# Side-chain substitutions in a minibinder against an McjB domain protein

The target was the microcin J25-processing protein McjB C-terminal domain-containing protein from Alteromonadaceae.

Target sequence: MMADAFFRLPLSHKKLFIKAWLMFLIWDWRISKQPYQKWKGHIFTPDQFQSAKTPVPESFISVIEKAGRHHIRKMNCLRRCLVTMSLLNDLKIYPGLHFGVRIAAGKTEAHCWLTHDGIIINDSYDVVSTYTELRTKKGSEQAFLSALT

Starting minibinder: MKESHKAMAEIFLDALKDYAEKSLETGEFPPTLTEEEAERLLNSEEAQEEALEDIYENFILNR

Co-folded model of the target and the binder:
Amino acid sequence: MMADAFFRLPLSHKKLFIKAWLMFLIWDWRISKQPYQKWKGHIFTPDQFQSAKTPVPESFISVIEKAGRHHIRKMNCLRRCLVTMSLLNDLKIYPGLHFGVRIAAGKTEAHCWLTHDGIIINDSYDVVSTYTELRTKKGSEQAFLSALT
Amino acid sequence: MKESHKAMAEIFLDALKDYAEKSLETGEFPPTLTEEEAERLLNSEEAQEEALEDIYENFILNR
């Protein structure tokens, strides 16, 4: 399965796939094992590096998502968002990070997603709309980071 | 639960509690938070600890 999905990719996408796959390991380790204080600096603040409305390269998100789906560990939305955001930042694209919560079947579920140029880029509206977004006057990303510093 | 992860999870819980409180005050509930759930969340320490652990285990640690 992983090998087949990888070998069907064009060469440029193969390089992105490998980079993303390795970054998933790095971020999973950071989130799980390191204090938030050590990795919070890798999360961009939205007010300093607002991207131009440069479009995301075609298939960029889908290749990253494929790397996460074909991993040795489950890679949840938090890991997916942080990996995707980091790789987009290398291209000078700075998506917005959003957090939401819901209660489903008696369990509290948190979720996160990315937006760019007003569009959700790594999730569906149908999924995102089932969550209540955590916001401040300036957005959920900033409130979340500010509360942790 | 690690201290920094607990602090992170508590921020999510506090935001959810704020939403629940506002929903009860206004009578306007989002589709994903019923009146009964909001009341339980705000009035039960057990519900709050369950929510905190849910966020910590499933979202942060991905267990």

Every structure described here, and every gain, loss or lack of change in binding, was computed rather than measured.

## 1. I55T+F59Q

The starting binder served as the first template, the best design so far, against which substitutions were judged. In its third helix, I55 touched target T108, while F59 sat among target C77, L78, F99, A110, H111 and C112 and hydrogen-bonded through its backbone to target N76. For I55T+F59Q, the model expected binding to fall sharply. No reliable pose emerged, possibly because polar side chains could not replace the hydrophobic packing. The template was kept.

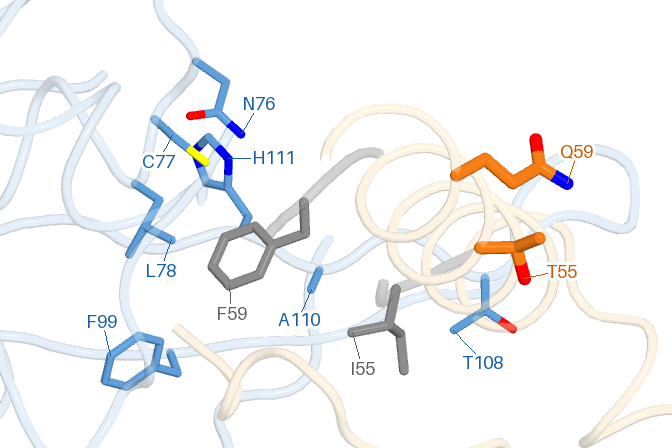
I55T+F59Q laid onto the template's pose, with old side chains gray, new ones orange and target residues, including L78, F99 and T108, blue. Dashes in these pictures mark polar contacts in a single prediction; the text counts only contacts that most of the models share.

## 2. I11K+F59L

Binder I11, in the first helix, rested on target A147 and L148, and F59 occupied the pocket around target L78 and F99. After I11K+F59L, the binder was predicted to lose affinity relative to the template. K11 retained only target L148, and L59 no longer reached target C77, H111 or C112. Leucine probably underfilled the pocket, although a charge beside a nonpolar patch may also have been costly.

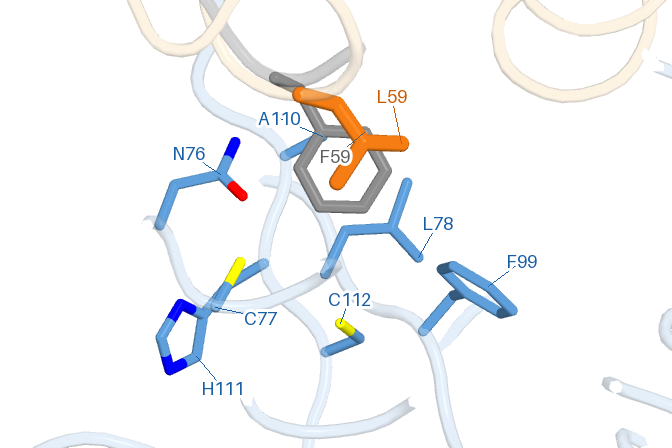
F59L among target C77, L78, F99, A110, H111 and C112.

## 3. A7P+I60V+L61V

First-helix A7 had no steady partner. In the third helix, the I60 backbone hydrogen-bonded to target R79, and L61 grazed target S32, R73 and R79. Carrying A7P+I60V+L61V, the modelled complex appeared less stable than the template's. V60 kept the bond and V61 still brushed target R79, so the contacts explained little. Proline, which lacks an amide hydrogen, may have disturbed the first helix.

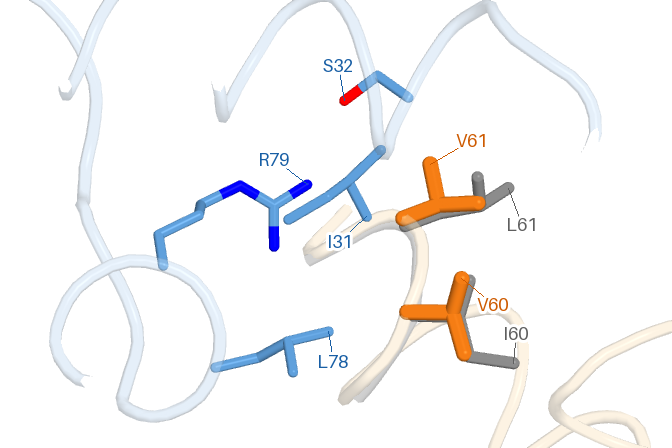
I60V+L61V beside target I31, S32, L78 and R79.

## 4. T32F+F59H

Binder loop residue T32 lay against target R102 and T130 and hydrogen-bonded to target I103 and T132; F59 filled its pocket. With T32F+F59H, the binder was predicted to hold the target far less firmly, and it could not be placed with confidence. Histidine, though aromatic, may have been too polar for the pocket, while phenylalanine removed a hydroxyl from the loop.

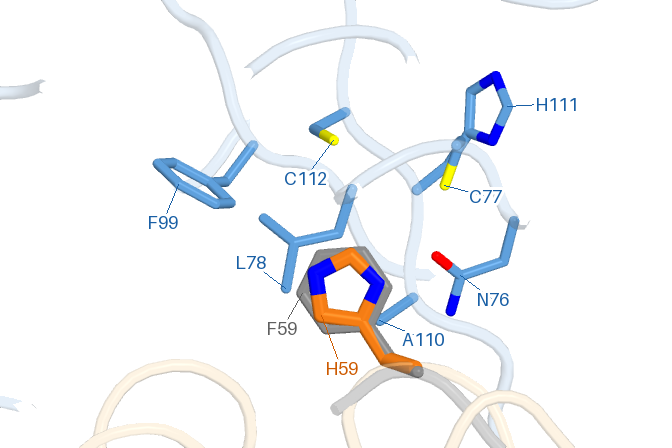
F59H with target N76, L78, F99 and H111.

## 5. D54N+F59L+N62K

On either side of binder F59 in its pocket, D54 contacted target K107 and T108, and N62 touched target N76 and R79 and bonded to the backbone of target K74. D54N+F59L+N62K was expected to weaken the complex. N54 lost target K107, and L59 again reached less of the pocket. K62 formed a salt bridge with target D28 but approached target R73 and R79, so repulsion may have compounded the poorer packing.

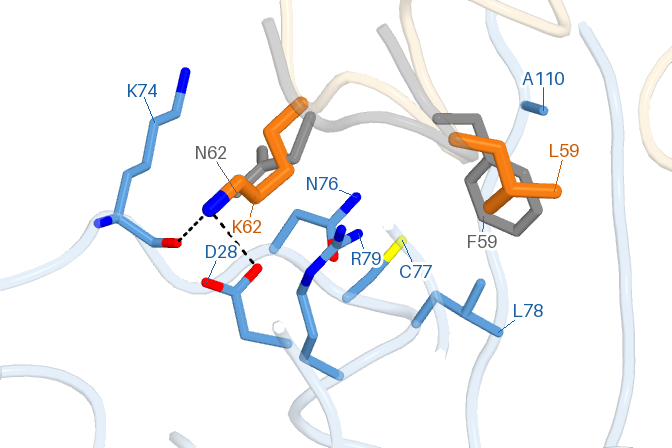
F59L+N62K with target D28, K74, L78 and R79.

## 6. T32R+N58S

Binder T32 hydrogen-bonded to target I103 and T132, whereas third-helix N58 scarcely reached target N76. For T32R+N58S, the model expected binding to fall. S58 gained hydrogen bonds to target N76 and A110, but R32 kept only its packing against target R102, and binder L33 left target I103. A long, positive side chain beside a target arginine may have displaced the loop.

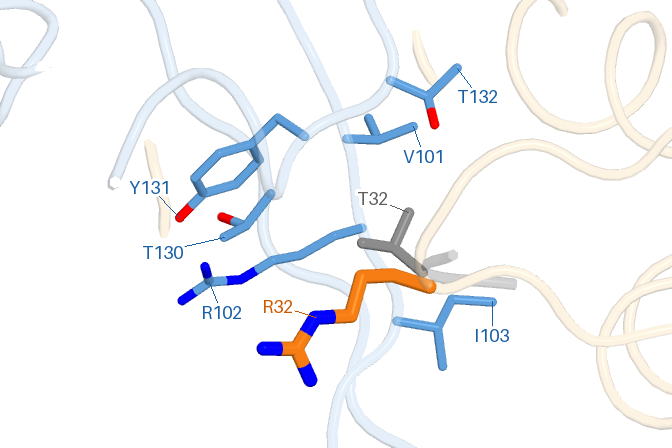
T32R near target R102, I103, T130 and T132.

## 7. M8K+A51S

First-helix M8 nestled against target Y36, W39 and L148, and third-helix A51 met target T108. After M8K+A51S, the binder showed a large loss in predicted affinity. No dependable pose was available to interpret. Burying a lysine charge among aromatic and aliphatic residues was a plausible cause, but the serine's contribution could not be separated.

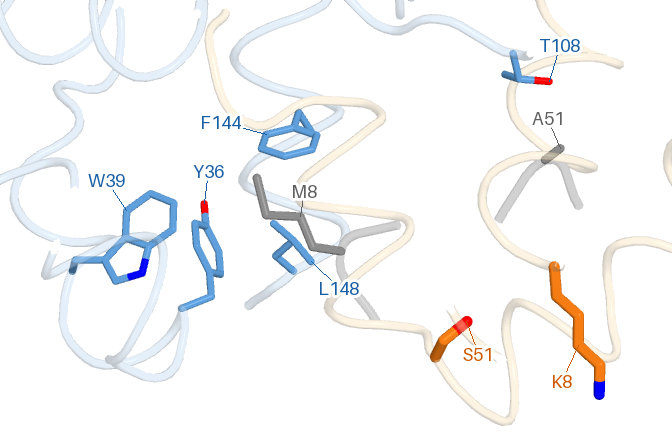
M8K+A51S laid onto the template's pose, with target Y36, W39, T108 and L148.

## 8. F12Y+F59V

First-helix F12 contacted target F99, A110, L134 and F144, sharing the first two with binder F59. Carrying F12Y+F59V, the computed complex appeared far less stable than the template's, and its arrangement was uncertain. Valine was probably too short for the pocket, and the tyrosine hydroxyl may have lacked a partner in these nonpolar surroundings.

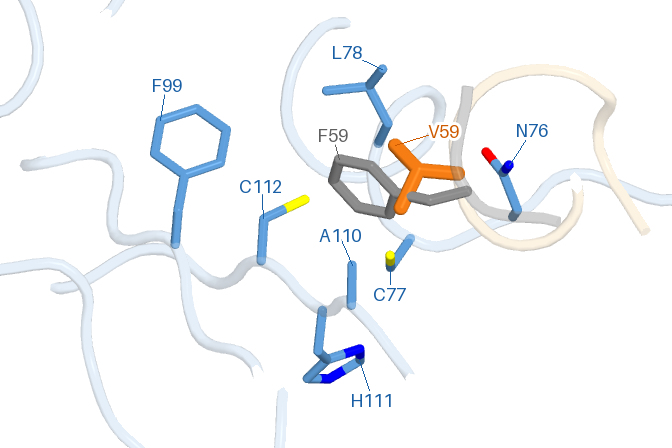
F59V with target C77, L78, F99 and A110.

## 9. K2Y+S4V+I55Y

Near the binder's N-terminus, K2 and S4 hydrogen-bonded to the backbones of target S32 and Y36, respectively; I55 lay on target T108. With K2Y+S4V+I55Y, the modelled binder held the target much less firmly, and no trustworthy pose resulted. Lost polar anchors or crowding by Y55 could have been responsible. The starting sequence remained the template.

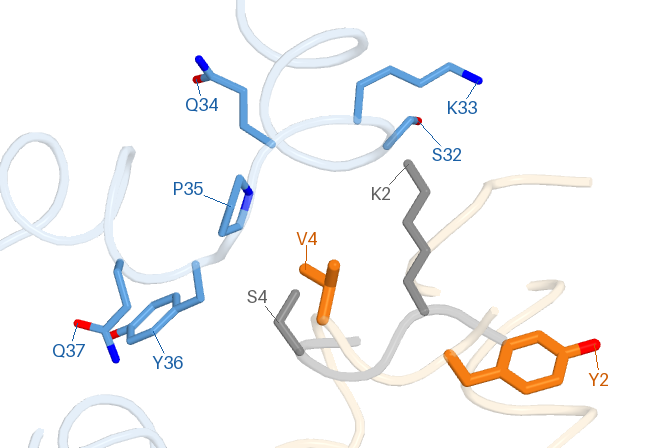
K2Y+S4V beside target S32, P35, Y36 and Q37.

## 10. M8F+I11M

On successive turns of the first helix, M8 touched target Y36, W39 and L148, and I11 touched target A147 and L148. M8F+I11M was expected to strengthen the complex, and this design became the template. F8 lay against target Y36 and F99, while M11 only skimmed target L134 and L145. Binder F12 gained target V101, although T32 shed contacts. Aromatic packing may have outweighed that loss, but neither substitution was tested alone.

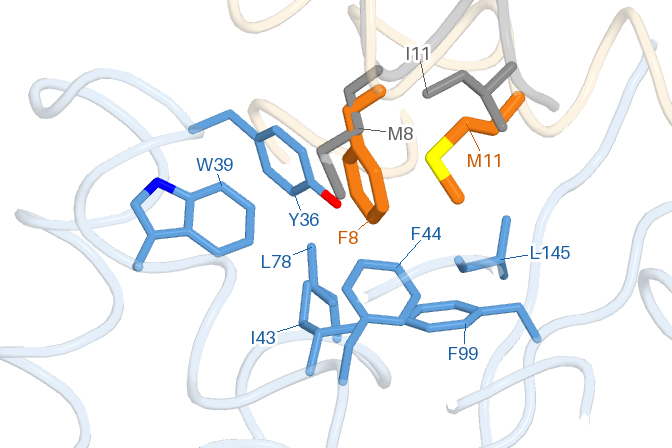
M8F+I11M with target Y36, W39, F99 and L145.

## 11. E37D+L41I

In the second helix, E37 lightly touched target I103 and G106, and L41 made no lasting contact. For E37D+L41I, the model expected binding to rise, and both substitutions were carried forward. D37 and I41 each packed against target I103, and binder T32 picked up target A104. The shorter acid and differently branched isoleucine together seemed to fit the helix more closely around target I103.

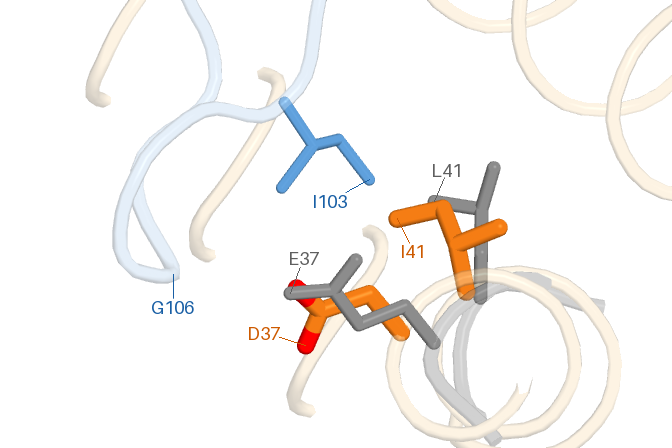
E37D+L41I beside target I103 and G106.

## 12. H5D+T32F+L33D

Binder H5 hydrogen-bonded to the backbone of target I31. In the loop, T32 bonded to the backbone of target I103 and touched target A104, while L33 covered target I103. After H5D+T32F+L33D, predicted affinity fell below the template's. D5 had no steady partner, F32 leaned on target I103, and D33 exchanged packing for a backbone bond to that residue. Binder F8 lost target F99, and F12 lost target G100 and V101, suggesting a shift that loosened the first helix.

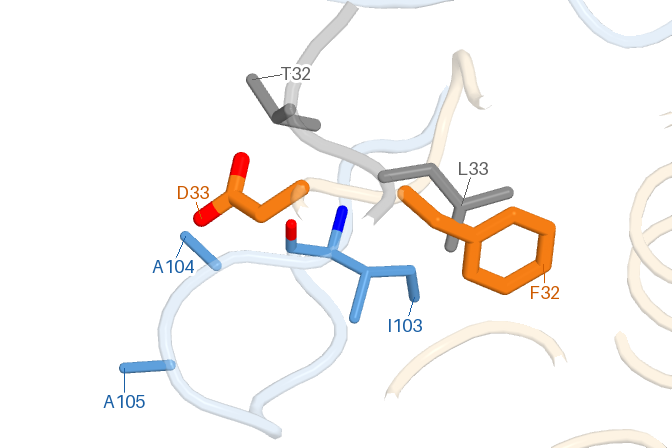
T32F+L33D near target I103, A104 and A105, with the old binder laid onto the new pose.

## 13. H5I+I55L+L61S

In the template, H5 bonded to target I31, I55 contacted target T108 and A110, and L61 rested on target S32. Carrying H5I+I55L+L61S, the predicted complex appeared far less stable. I5 merely grazed target I31 and W39, L55 lost target A110, and S61 traded its packing for a backbone bond to target N76. Binder L16 and T32 also lost contacts with target I103, so several modest losses may have accumulated.

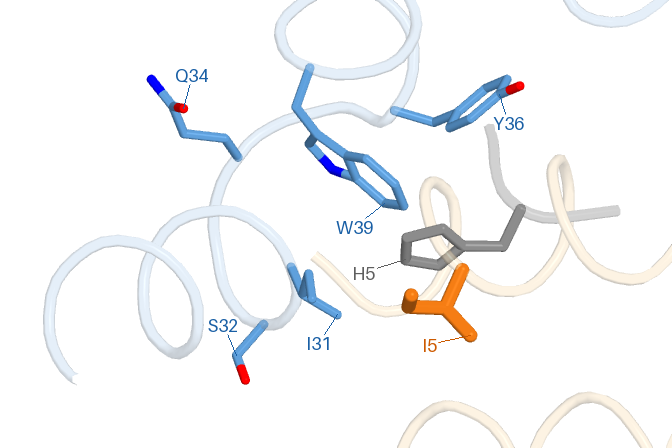
H5I near target I31, S32, Y36 and W39.

## 14. H5D+D18E+L52I

Binder H5 bonded to the backbone of target I31, whereas D18 and L52, in the first and third helices, had no persistent target contact. With H5D+D18E+L52I, the binder was computed to hold the target more firmly, and it became the template. D5 bonded to the backbone of target Y36, binder S4 gained target Q37, and K2 moved from target S32 to P35. E18 and I52 stayed off the interface. A reseated N-terminus may have helped, but H5D had also appeared in the unfavorable design 12, so any benefit from it depended on context or was masked there.

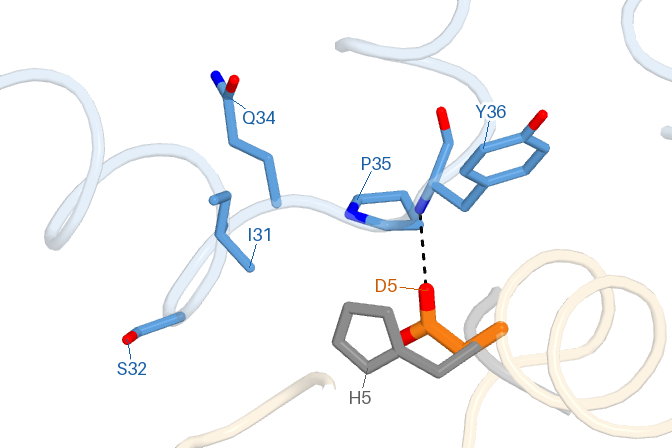
H5D with target I31, S32, P35 and Y36.

## 15. F12M+I60K+N62D

Binder F12 spanned target F99, G100, V101, A110 and L134. The I60 backbone bonded to target R79, and N62 engaged target K74, N76 and R79. F12M+I60K+N62D was expected to weaken the complex greatly. M12 retained only target F99 and L134. K60 kept the backbone bond, but D62 left its partners despite their favorable charge, and S4 lost hydrogen bonds. Losing both the broad ring and the terminal anchors probably contributed.

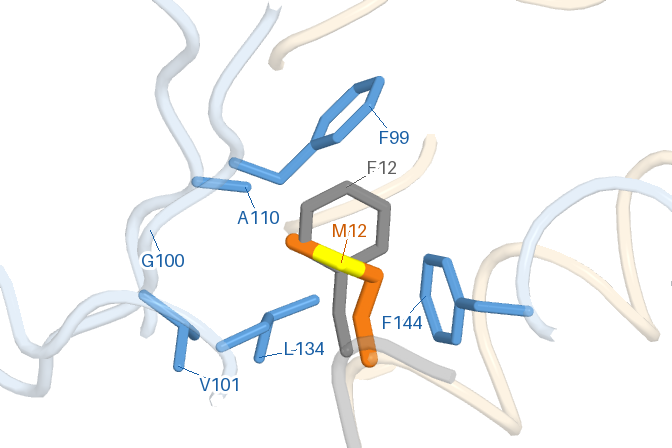
F12M among target F99, V101, A110 and L134.

## 16. F8M+A51T

Binder F8 lay against target Y36 and F99, and A51 against target T108. For F8M+A51T, the model expected binding to fall. M8 returned to target Y36, W39 and L148 and gave up F99, while T51 added a hydrogen bond to target T108. Together with design 10, this suggested a preference for phenylalanine at position 8, although threonine may also have strained the third helix.

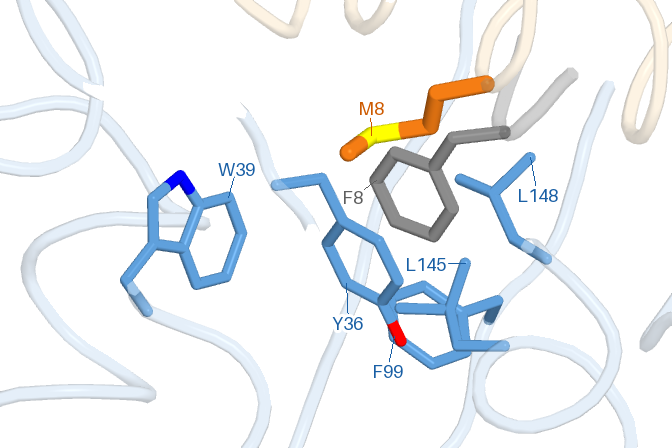
F8M with target Y36, W39, F99 and L148.

## 17. L16Q+D37E+N62G

First-helix L16 touched target V101 and I103, D37 touched target I103, and N62 met target K74, N76 and R79. After L16Q+D37E+N62G, predicted affinity was about level with that of the template, which was retained. Q16 preserved the packing and added a bond to the backbone of target I103, which E37 still touched. G62 kept only glancing contacts, while the L61 backbone bonded to target R79. Gains and losses may have cancelled.

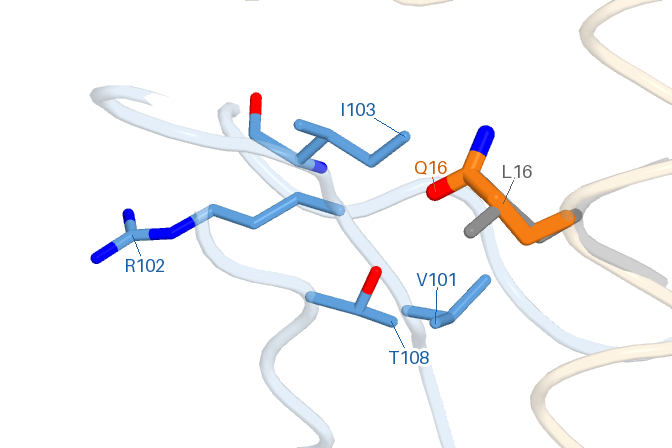
L16Q beside target V101, R102, I103 and T108.

## 18. M11L+D54E

Binder M11 packed against target L134, L145 and L148, and D54 against target T108. Carrying M11L+D54E, the modelled complex appeared about as stable as the template's, and the pair was not adopted. L11 shifted to target F144 and A147, and E54 bonded to the backbone of target T108. The nonpolar patch seemed broad enough to accept either methionine or leucine.

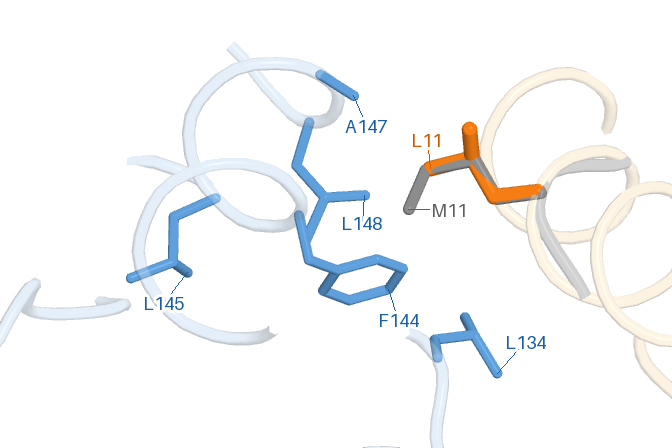
M11L with target L134, F144, L145, A147 and L148.

## The best design and the target's preferences

Design 14 was the best overall, carrying H5D+M8F+I11M+D18E+E37D+L41I+L52I. It was predicted to bind far better than the starting binder, and its interface was modelled with confidence.

Final sequence: MKESDKAFAEMFLDALKEYAEKSLETGEFPPTLTEEDAERILNSEEAQEEAIEDIYENFILNR

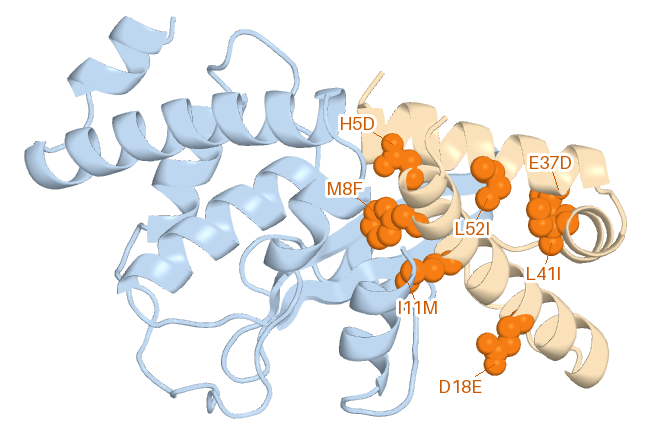
The final complex, with the target pale blue, the binder pale orange and side chains that differ from the start as orange spheres.

The predictions favored a core of phenylalanines at binder positions 8, 12 and 59, all meeting target F99, with F59 filling the pocket beside target L78 and H111. Every design that replaced one of them fared worse, though always with other substitutions present. Around target I103, they favored L33, I41, an acidic residue at 37 and a small hydrogen-bonding threonine at 32. Binder position 16 accepted leucine or glutamine, position 11 accepted methionine or leucine, and A51 and I55 were best left against target T108.

At the edges, the favored design used short polar side chains, S4, D5 and N62, to reach the target backbone, although glycine at 62 was tolerated in one combination. The predictions argued against lysine at 8 or 11, smaller or more polar residues at 12 or 59, bulk at 32 and proline within the first helix. New hydrogen bonds or a salt bridge did not rescue designs that gave up packing in the aromatic core.